Editing a minibinder against a bacterial KilA-N domain-containing protein

Target sequence: MVYADEADLLNVALFGLTAKEWRQNNPDKSGNLRDYATLEQLVVLSNMESINALLIKQGLPQSDRLVQLNRVAITQMKSLVENKNIKQLK

Starting binder sequence: SLSVEELLDRAYEIAAKYLKSEEARKEAEEWYRIHKEYIKLVEENGDTKKAKLKLYFFIVFVLLLIGKDQ

Folding the sequences together gives this model.
């Protein structure tokens, strides 16, 4: 499985969708996938982009980078979204 | 005028003072190092807009860590 666009590698790792798949599911919405992302998701995408650049320099193929990026996405979303407000609201 | 990398260093010095736990400080420092390298390379290649956007999201990241750490 090879993605032609590194942005789509990140989109799949975090959202499970490519930009094209998002458009197909949302034909009537203006903008793109990232325009509807939360601030926390955008921060995680930025972190993933920086790590992906390092992994590319290390020579990791895209399939291995997807696994690591997905792991980063899960860890970072848990860290940044699971906050004290969740503990307070139950 | 300051480069984006220098702005990153200054912003981080200020923001990092608000991280109380060692775990939060270690996480922030690790990501600071990663983003500093990225910003340095992007800025050296002349893409100042991309460097500024990266700085913005990194600062937001640290602020989120501060909020979680409090």
């Amino acid at each position: 499985m090879v993605y032609a666009d590194e942005a789509d590698l990140l989109n799949v790792a975090l959202f499970g969708l490519t930009a094209k798949e998002w458009r197909q599911n949302n034909p009537d919405k203006s903008g793109n996938l990232r325009d509807y992302a939360t601030l926390e998701q955008l921060v995680v995408l930025s972190n993933m982009e920086s790590i992906n650049a390092l992994l590319i320099k290390q020579g990791l193929p895209q399939s291995d980078r997807l696994v690591q990026l997905n792991r980063v996405a899960i860890t970072q979303m848990k860290s940044l979204v699971e906050n004290k407000n969740i503990k307070q609201l139950k | 005028s300051l480069s984006v990398e220098e702005l990153l260093d200054r912003a981080y010095e200020i923001a990092a003072k608000y991280l109380k736990s060692e775990e939060a400080r270690k996480e922030a420092e690790e990501w600071y190092r990663i983003h500093k390298e990225y910003i340095k390379l992007v800025e050296e290649n002349g893409d100042t807009k991309k460097a500024k956007l990266k700085l913005y999201f990194f600062i937001v990241f640290v602020l989120l860590l501060i909020g979680k750490d409090q």

All structures and binding effects here are computed rather than measured, and they may be mistaken.

Mutant 1. The edits are leucine 53 to lysine and glycine 67 to lysine, both in the binder's third helix, where neither original residue makes steady contact with the target. With these edits, predicted binding improves. The lysines make no steady contact either, while elsewhere binder Glu37 meets target Leu54 and binder Trp31 leaves target Ile51. The contacts do not explain the gain, though lysine does generally suit a helix better than glycine. This mutant becomes the parent sequence.

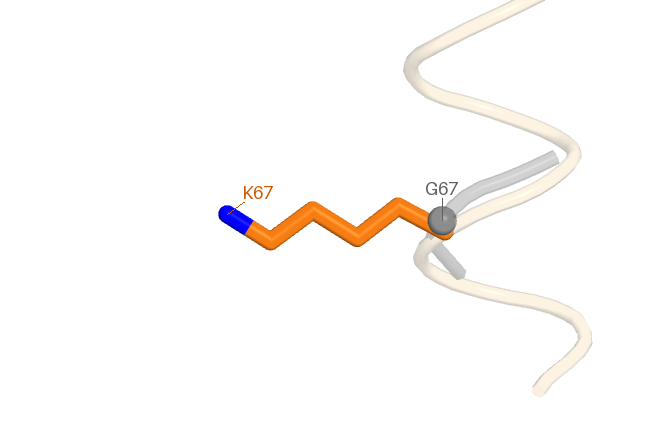
Glycine 67 to lysine, with the old side chain gray and the new one orange; target residues are blue in close-ups, but none is near enough to draw here. Here and below, any dashes link polar atoms that lie close in one sampled model; some don't hold up in repeat predictions, and the text doesn't count them.

Mutant 2. The edits are tryptophan 31 to phenylalanine and tyrosine 38 to glutamine in the second helix, and phenylalanine 61 to methionine in the third. On the target, Trp31 rests against Asn47, Val72 and Gln76, Tyr38 against Ser50 and Ala53, and Phe61 against Val43 and Leu80. Here is the call for these edits: predicted binding is sharply down. No reliable bound arrangement emerges. Shrinking or removing three aromatic rings at once probably costs too much buried surface, but the blame cannot be divided.

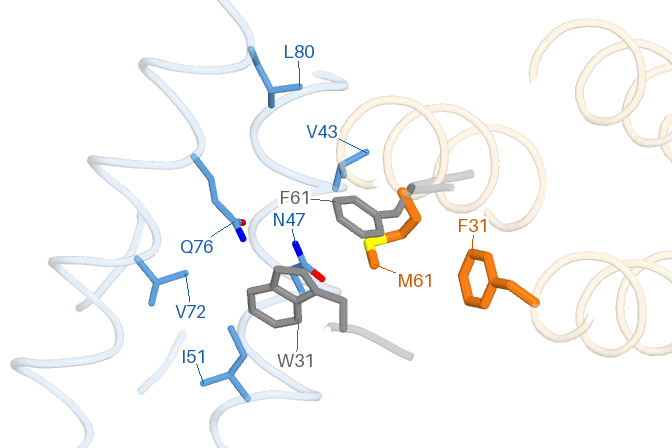
Phenylalanine 61 to methionine and tryptophan 31 to phenylalanine, with target Val43, Asn47, Ile51, Val72, Gln76 and Leu80.

Mutant 3. The edits are tryptophan 31 to glutamine and histidine 35 to glutamine, one helical turn apart. Trp31 covers target Asn47, Val72 and Gln76, and His35 hydrogen-bonds to target Asn47 and Ser50. Against the target, the pair makes for a much worse predicted binder. The complex is too uncertain to read contacts from. Position 31 may need a nonpolar side chain, or glutamine may place its amide poorly at 35.

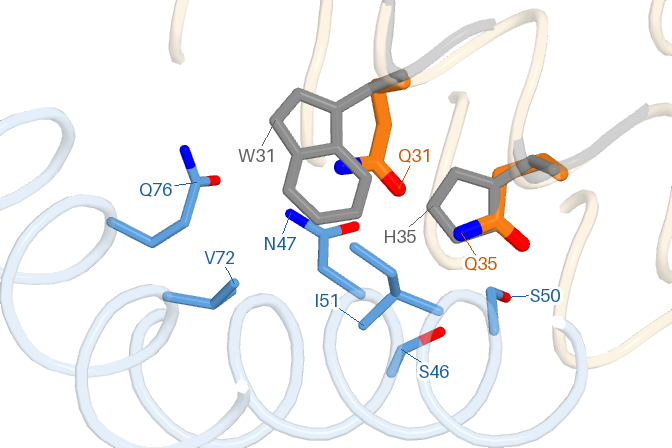
Tryptophan 31 to glutamine and histidine 35 to glutamine, overlaid on the parent's pose, with target Asn47, Ser50, Val72 and Gln76.

Mutant 4. The edits are glutamate 37 to glutamine and lysine 54 to arginine. Binder Glu37 touches target Leu54 and forms a salt bridge with target Lys57. Binder Lys54 hydrogen-bonds to target Ser46 and Ser50 and pairs with target Glu49. With these edits, predicted binding holds steady. Gln37 keeps the leucine contact but loses the salt bridge, and binder Trp31 regains target Ile51. Arg54 misses the Ser46 backbone yet retains both serine side chains and Glu49, suggesting that either positive residue can serve here. The parent sequence stays.

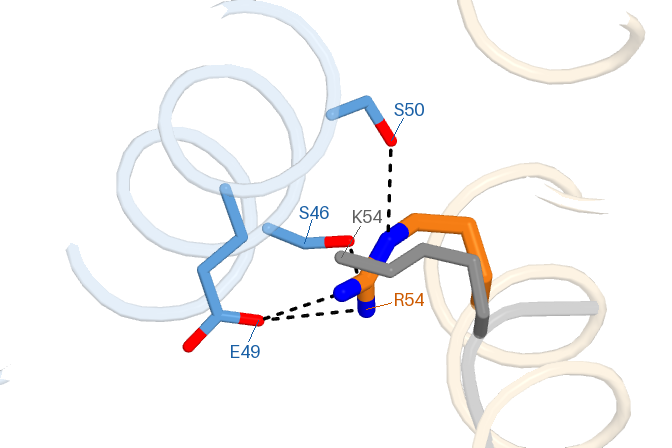
Lysine 54 to arginine, with target Ser46, Glu49 and Ser50.

Mutant 5. The edits are tryptophan 31 to methionine and phenylalanine 57 to tyrosine. Trp31 lies against target Asn47, Val72 and Gln76, and Phe57 against target Leu42, Val43 and Ser46. Here is the call for the pair: predicted binding is up. Met31 keeps Asn47 and exchanges its other partners for Ile51, while Tyr57 covers the same patch as before. Binder Glu27 loses its hydrogen bond to target Gln76, and binder Lys68 loses one to the target Ser79 side chain. Flexible, nonpolar methionine may fit beside Ile51 more easily than a bulky ring, although neither edit is tested alone. Both enter the parent sequence.

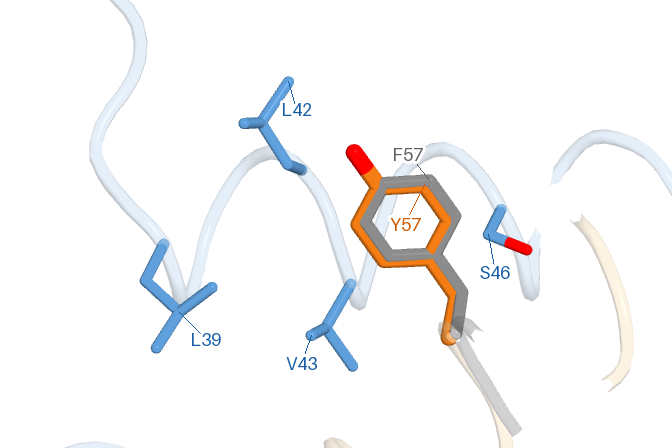
Phenylalanine 57 to tyrosine, with target Leu39, Leu42, Val43 and Ser46.

Mutant 6. The edits are lysine 54 to tyrosine, tyrosine 57 to alanine and phenylalanine 61 to leucine, along one face of the third helix. Lys54 bonds to target Ser46, Ser50 and Glu49, while the two rings together cover target Leu42, Val43, Ser46 and Leu80. Against the target, these edits make for a far worse predicted binder. It has no dependable placement. The likely cause is the combined loss of a charge pair and much of the hydrophobic cover around Val43.

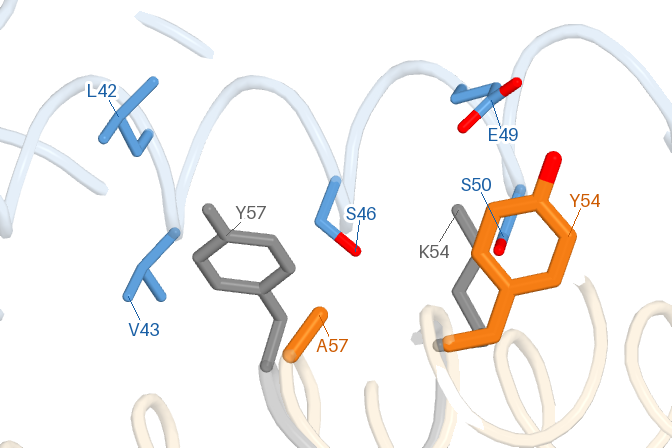
Lysine 54 to tyrosine and tyrosine 57 to alanine, overlaid on the parent's pose, with target Leu42, Val43, Ser46, Glu49 and Ser50.

Mutant 7. The edits are tyrosine 38 to glutamate and lysine 54 to glutamate. Both original residues engage target Glu49, Tyr38 through a hydrogen bond and Lys54 through a salt bridge, and the ring also covers target Ser50 and Ala53. With these edits, predicted binding weakens greatly. The modelled complex is unreliable. Two negative side chains now stand where the partners of Glu49 were, so repulsion is a plausible explanation.

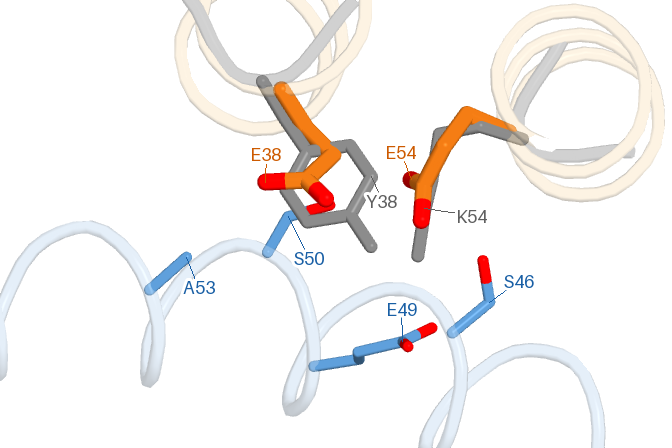
Lysine 54 to glutamate and tyrosine 38 to glutamate, overlaid on the parent's pose, with target Ser46, Glu49, Ser50 and Ala53.

Mutant 8. The edits are tyrosine 57 to histidine and leucine 65 to phenylalanine. Tyr57 spans target Leu42, Val43 and Ser46, and Leu65 touches target Leu80. Here is the call for these two: predicted binding is far down. His57 hydrogen-bonds to Ser46 but leaves Leu42 and Val43, and Phe65 only grazes target Ser79 and Leu80. Binder Leu64 also loses Leu80, and binder Glu27 shifts its hydrogen bond from target Ser79 to Gln76. One new polar bond apparently cannot repay the loss of nonpolar contact at two patches.

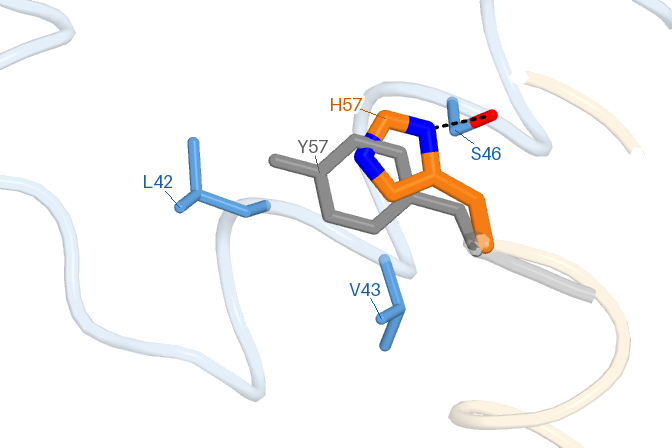
Tyrosine 57 to histidine, with target Leu42, Val43 and Ser46.

Mutant 9. The edits are isoleucine 34 to valine, phenylalanine 61 to arginine and leucine 64 to tyrosine. Ile34 sits against target Ser50 and Ile51, Phe61 against target Val43 and Leu80, and Leu64 against Leu80. For this target, the trio makes for a much worse predicted binder. No trustworthy pose is found. Burying a charged arginine between two hydrophobic residues is probably costly, and the larger tyrosine may add crowding.

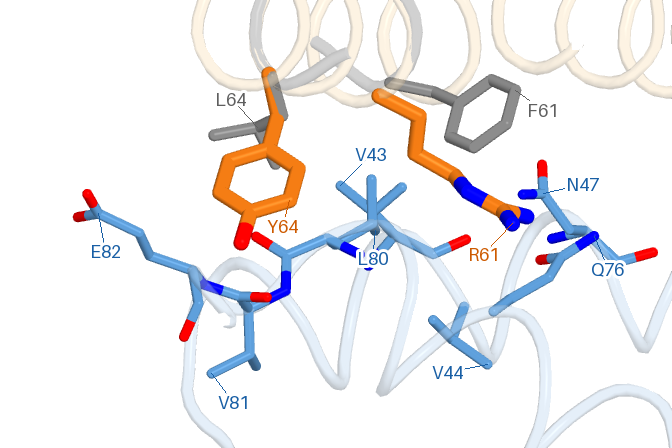
Phenylalanine 61 to arginine and leucine 64 to tyrosine, overlaid on the parent's pose, with target Val43, Asn47, Gln76 and Leu80.

Mutant 10. The edits are isoleucine 34 to valine and lysine 68 to histidine. Ile34 touches target Ser50 and Ile51, and Lys68, near the end of the third helix, hydrogen-bonds to the backbone of target Lys78 and Ser79. With these edits, predicted binding is essentially unchanged. Val34 keeps both partners and adds target Leu54, His68 bonds to the target Leu80 backbone, and binder His35 loses its bond to target Asn47. Valine appears tolerable at 34, which points to positions 61 and 64 as the trouble in mutant 9. Neither edit is kept.

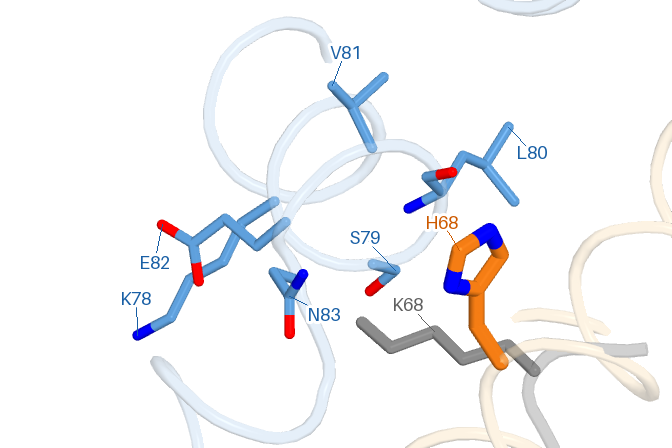
Lysine 68 to histidine, with target Lys78, Ser79, Leu80 and Asn83.

Mutant 11. The edits are phenylalanine 61 to isoleucine, leucine 64 to methionine and leucine 65 to isoleucine. All three original residues touch target Leu80, and Phe61 also reaches target Val43. Here is the call for the set: predicted binding is steeply down. The binder's position becomes uncertain. Every replacement is hydrophobic, so shape seems to matter too. Isoleucine branches close to the backbone and may not reach where the ring and the leucine did.

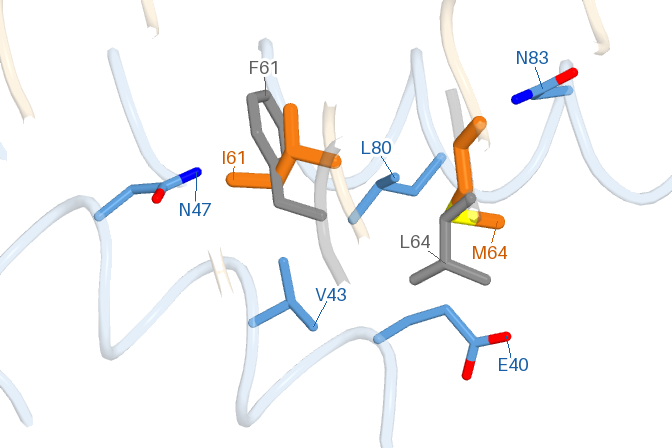
Phenylalanine 61 to isoleucine and leucine 64 to methionine, with target Glu40, Val43, Asn47, Leu80 and Asn83.

Mutant 12. The edits are glutamate 27 to aspartate and lysine 68 to leucine. Glu27, in the second helix, hydrogen-bonds to target Ser79, and Lys68 bonds to the backbone of target Lys78 and Ser79. Against the target, these edits make for a binder predicted to be about the same. The shorter Asp27 only brushes Ser79, Leu68 settles against target Leu80 and Lys84, and binder Leu65 loses Leu80. These peripheral hydrogen bonds may be dispensable, or the new nonpolar contact may offset them. The parent sequence stays.

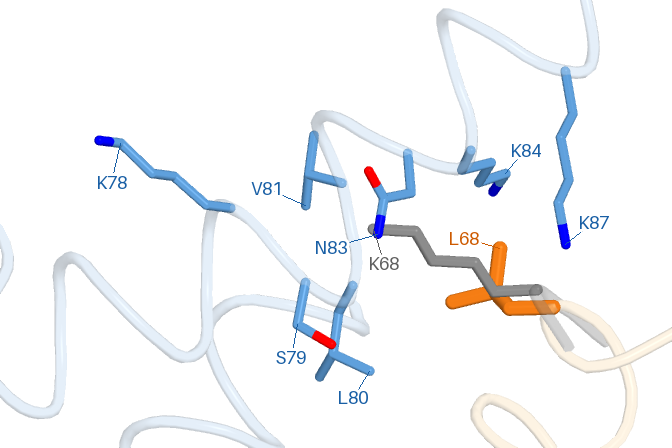
Lysine 68 to leucine, with target Lys78, Ser79, Leu80 and Lys84.

Mutant 13. The edits are tyrosine 38 to methionine and leucine 64 to glutamine. Tyr38 hydrogen-bonds to target Glu49 and lies across Glu49, Ser50 and Ala53, while Leu64 touches target Leu80. With this pair, predicted binding weakens severely. Met38 retains only Ser50, while Gln64 still meets Leu80, now with a polar side chain. Binder Ile34 loses target Ile51, and binder His35 loses its bond to target Asn47. Removing the tyrosine may loosen the second helix as a whole, though Gln64 could contribute to the drop.

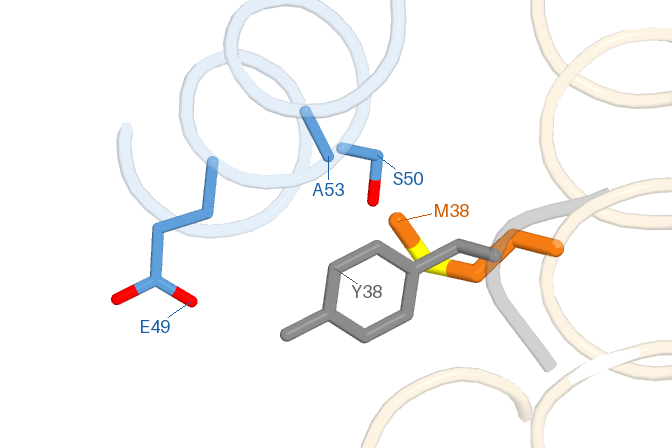
Tyrosine 38 to methionine, with target Glu49, Ser50 and Ala53.

Mutant 14. The edits are isoleucine 34 to glutamate and phenylalanine 61 to leucine. Ile34 contacts target Ser50 and Ile51, and Phe61 bridges target Val43 and Leu80. Here is the call for these edits: predicted binding is down by a wide margin. No credible complex results. Glutamate puts a charge against nonpolar Ile51, and leucine may be too small to fill the place of the ring. Either could be responsible.

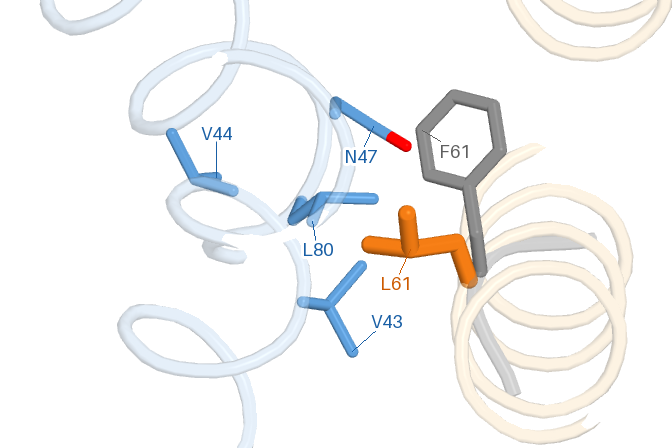
Phenylalanine 61 to leucine, overlaid on the parent's pose, with target Val43, Val44, Asn47 and Leu80.

Mutant 15. The edits are histidine 35 to asparagine, leucine 41 to phenylalanine and lysine 68 to arginine. His35 touches and hydrogen-bonds to target Asn47 and Ser50, Leu41 in the second helix has no steady target contact, and Lys68 bonds to the backbone of target Lys78 and Ser79. Against the target, the three make for a better predicted binder. Asn35 preserves both hydrogen bonds with a smaller side chain, and Phe41 makes no steady contact. Arg68 bonds to Ser79 and leans on target Asn83, while the backbone of binder Asp69 gains a bond to target Lys87. Better anchoring of the helix end may help, but no edit is isolated. All three join the parent sequence.

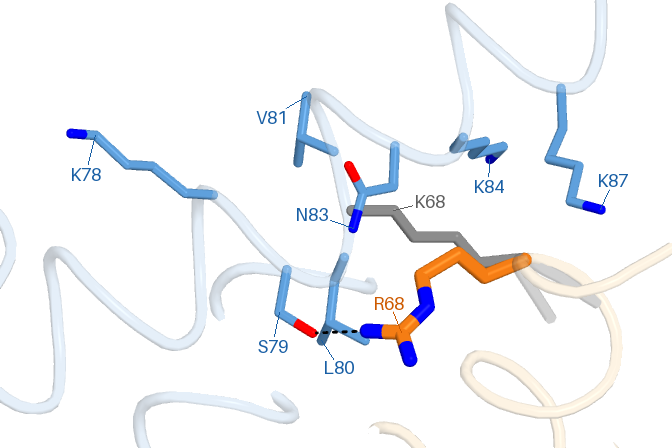
Lysine 68 to arginine, with target Lys78, Ser79, Asn83 and Lys87.

Mutant 16. The edits are tyrosine 57 to methionine and arginine 68 to glutamine. Tyr57 covers target Leu42, Val43 and Ser46, and Arg68 engages target Ser79 and Asn83. With these edits, predicted binding holds about level. Met57 keeps all three partners, and Gln68 bonds to the target Leu80 backbone. Binder Leu64 gains target Leu39 and Glu40, while binder Asp69 loses target Lys87. Position 57 seems to need nonpolar reach more than a ring as such. Neither edit is carried forward.

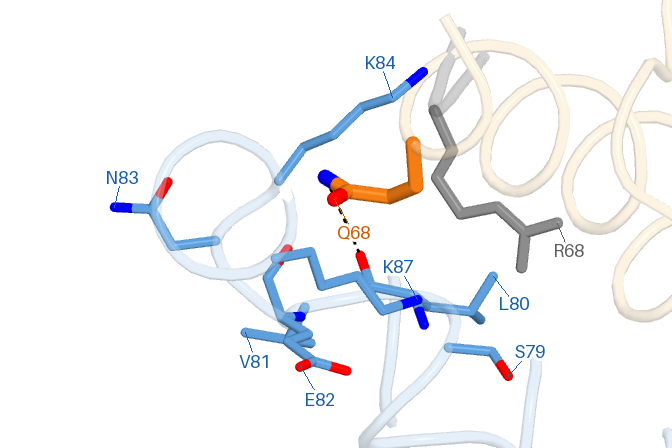
Arginine 68 to glutamine, with target Ser79, Leu80, Asn83 and Lys87.

Mutant 17. The edits are isoleucine 34 to tyrosine and lysine 54 to arginine. Ile34 sits against target Ser50 and Ile51, and binder Lys54 bonds to target Ser46, Ser50 and Glu49. Here is the call for the pair: predicted binding is down. Tyr34 touches target Ile51 and Leu54 but leaves Ser50, while Arg54 keeps the same three partners, minus the Ser46 backbone bond. Binder Tyr38 no longer lies against Glu49, and binder Arg68 trades target Ser79 and Asn83 for Leu80. Since Arg54 is tolerated in mutant 4, the bulk of Tyr34 is the likelier cause. The parent sequence stays.

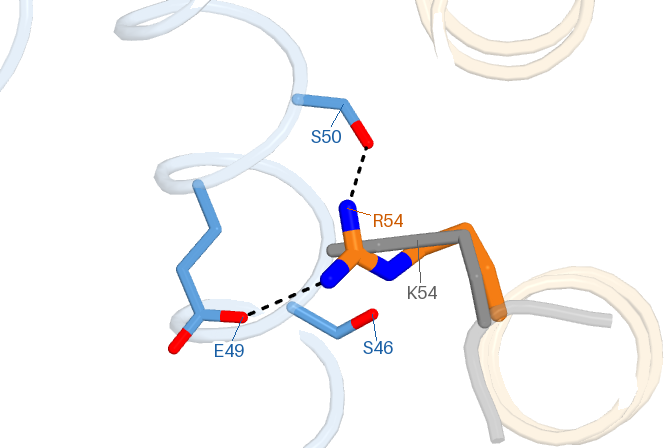
Lysine 54 to arginine, with target Ser46, Glu49 and Ser50.

The best design is mutant 15, which is predicted to bind far better than the start and has a confidently modelled interface. It carries Met31, Asn35, Phe41, Lys53, Tyr57, Lys67 and Arg68.

Final binder sequence: SLSVEELLDRAYEIAAKYLKSEEARKEAEEMYRINKEYIKFVEENGDTKKAKKKLYYFIVFVLLLIKRDQ

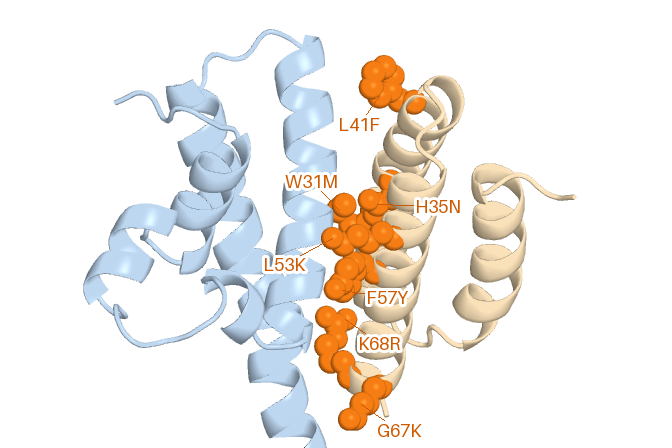
The final complex, with the target pale blue, the binder pale orange and the side chains that differ from the start as orange spheres.

For this target, the predictions favor a well-fitted hydrophobic face on the binder's third helix. Tyrosine, phenylalanine or methionine at 57 covers target Leu42 and Val43, Val60 meets target Leu39 and Val43, and Phe61, Leu64 and Leu65 gather around target Leu80. Every mutant lacking Phe61 fares far worse, though each also carries other edits.

Beside that face, the predictions favor Tyr38 and a positive residue at binder position 54 to engage target Glu49 and the neighboring serines. They also favor asparagine or histidine at 35 for hydrogen bonds to target Asn47 and Ser50, with methionine at 31 and isoleucine or valine at 34 against target Ile51. Position 68 accepts varied side chains, with arginine in the best design. The changes to avoid, all judged from combined edits, are negative charge near Glu49, bulk or charge at 34, small or strongly polar residues at 57, and polar or reshaped side chains around Leu80 at 61, 64 and 65.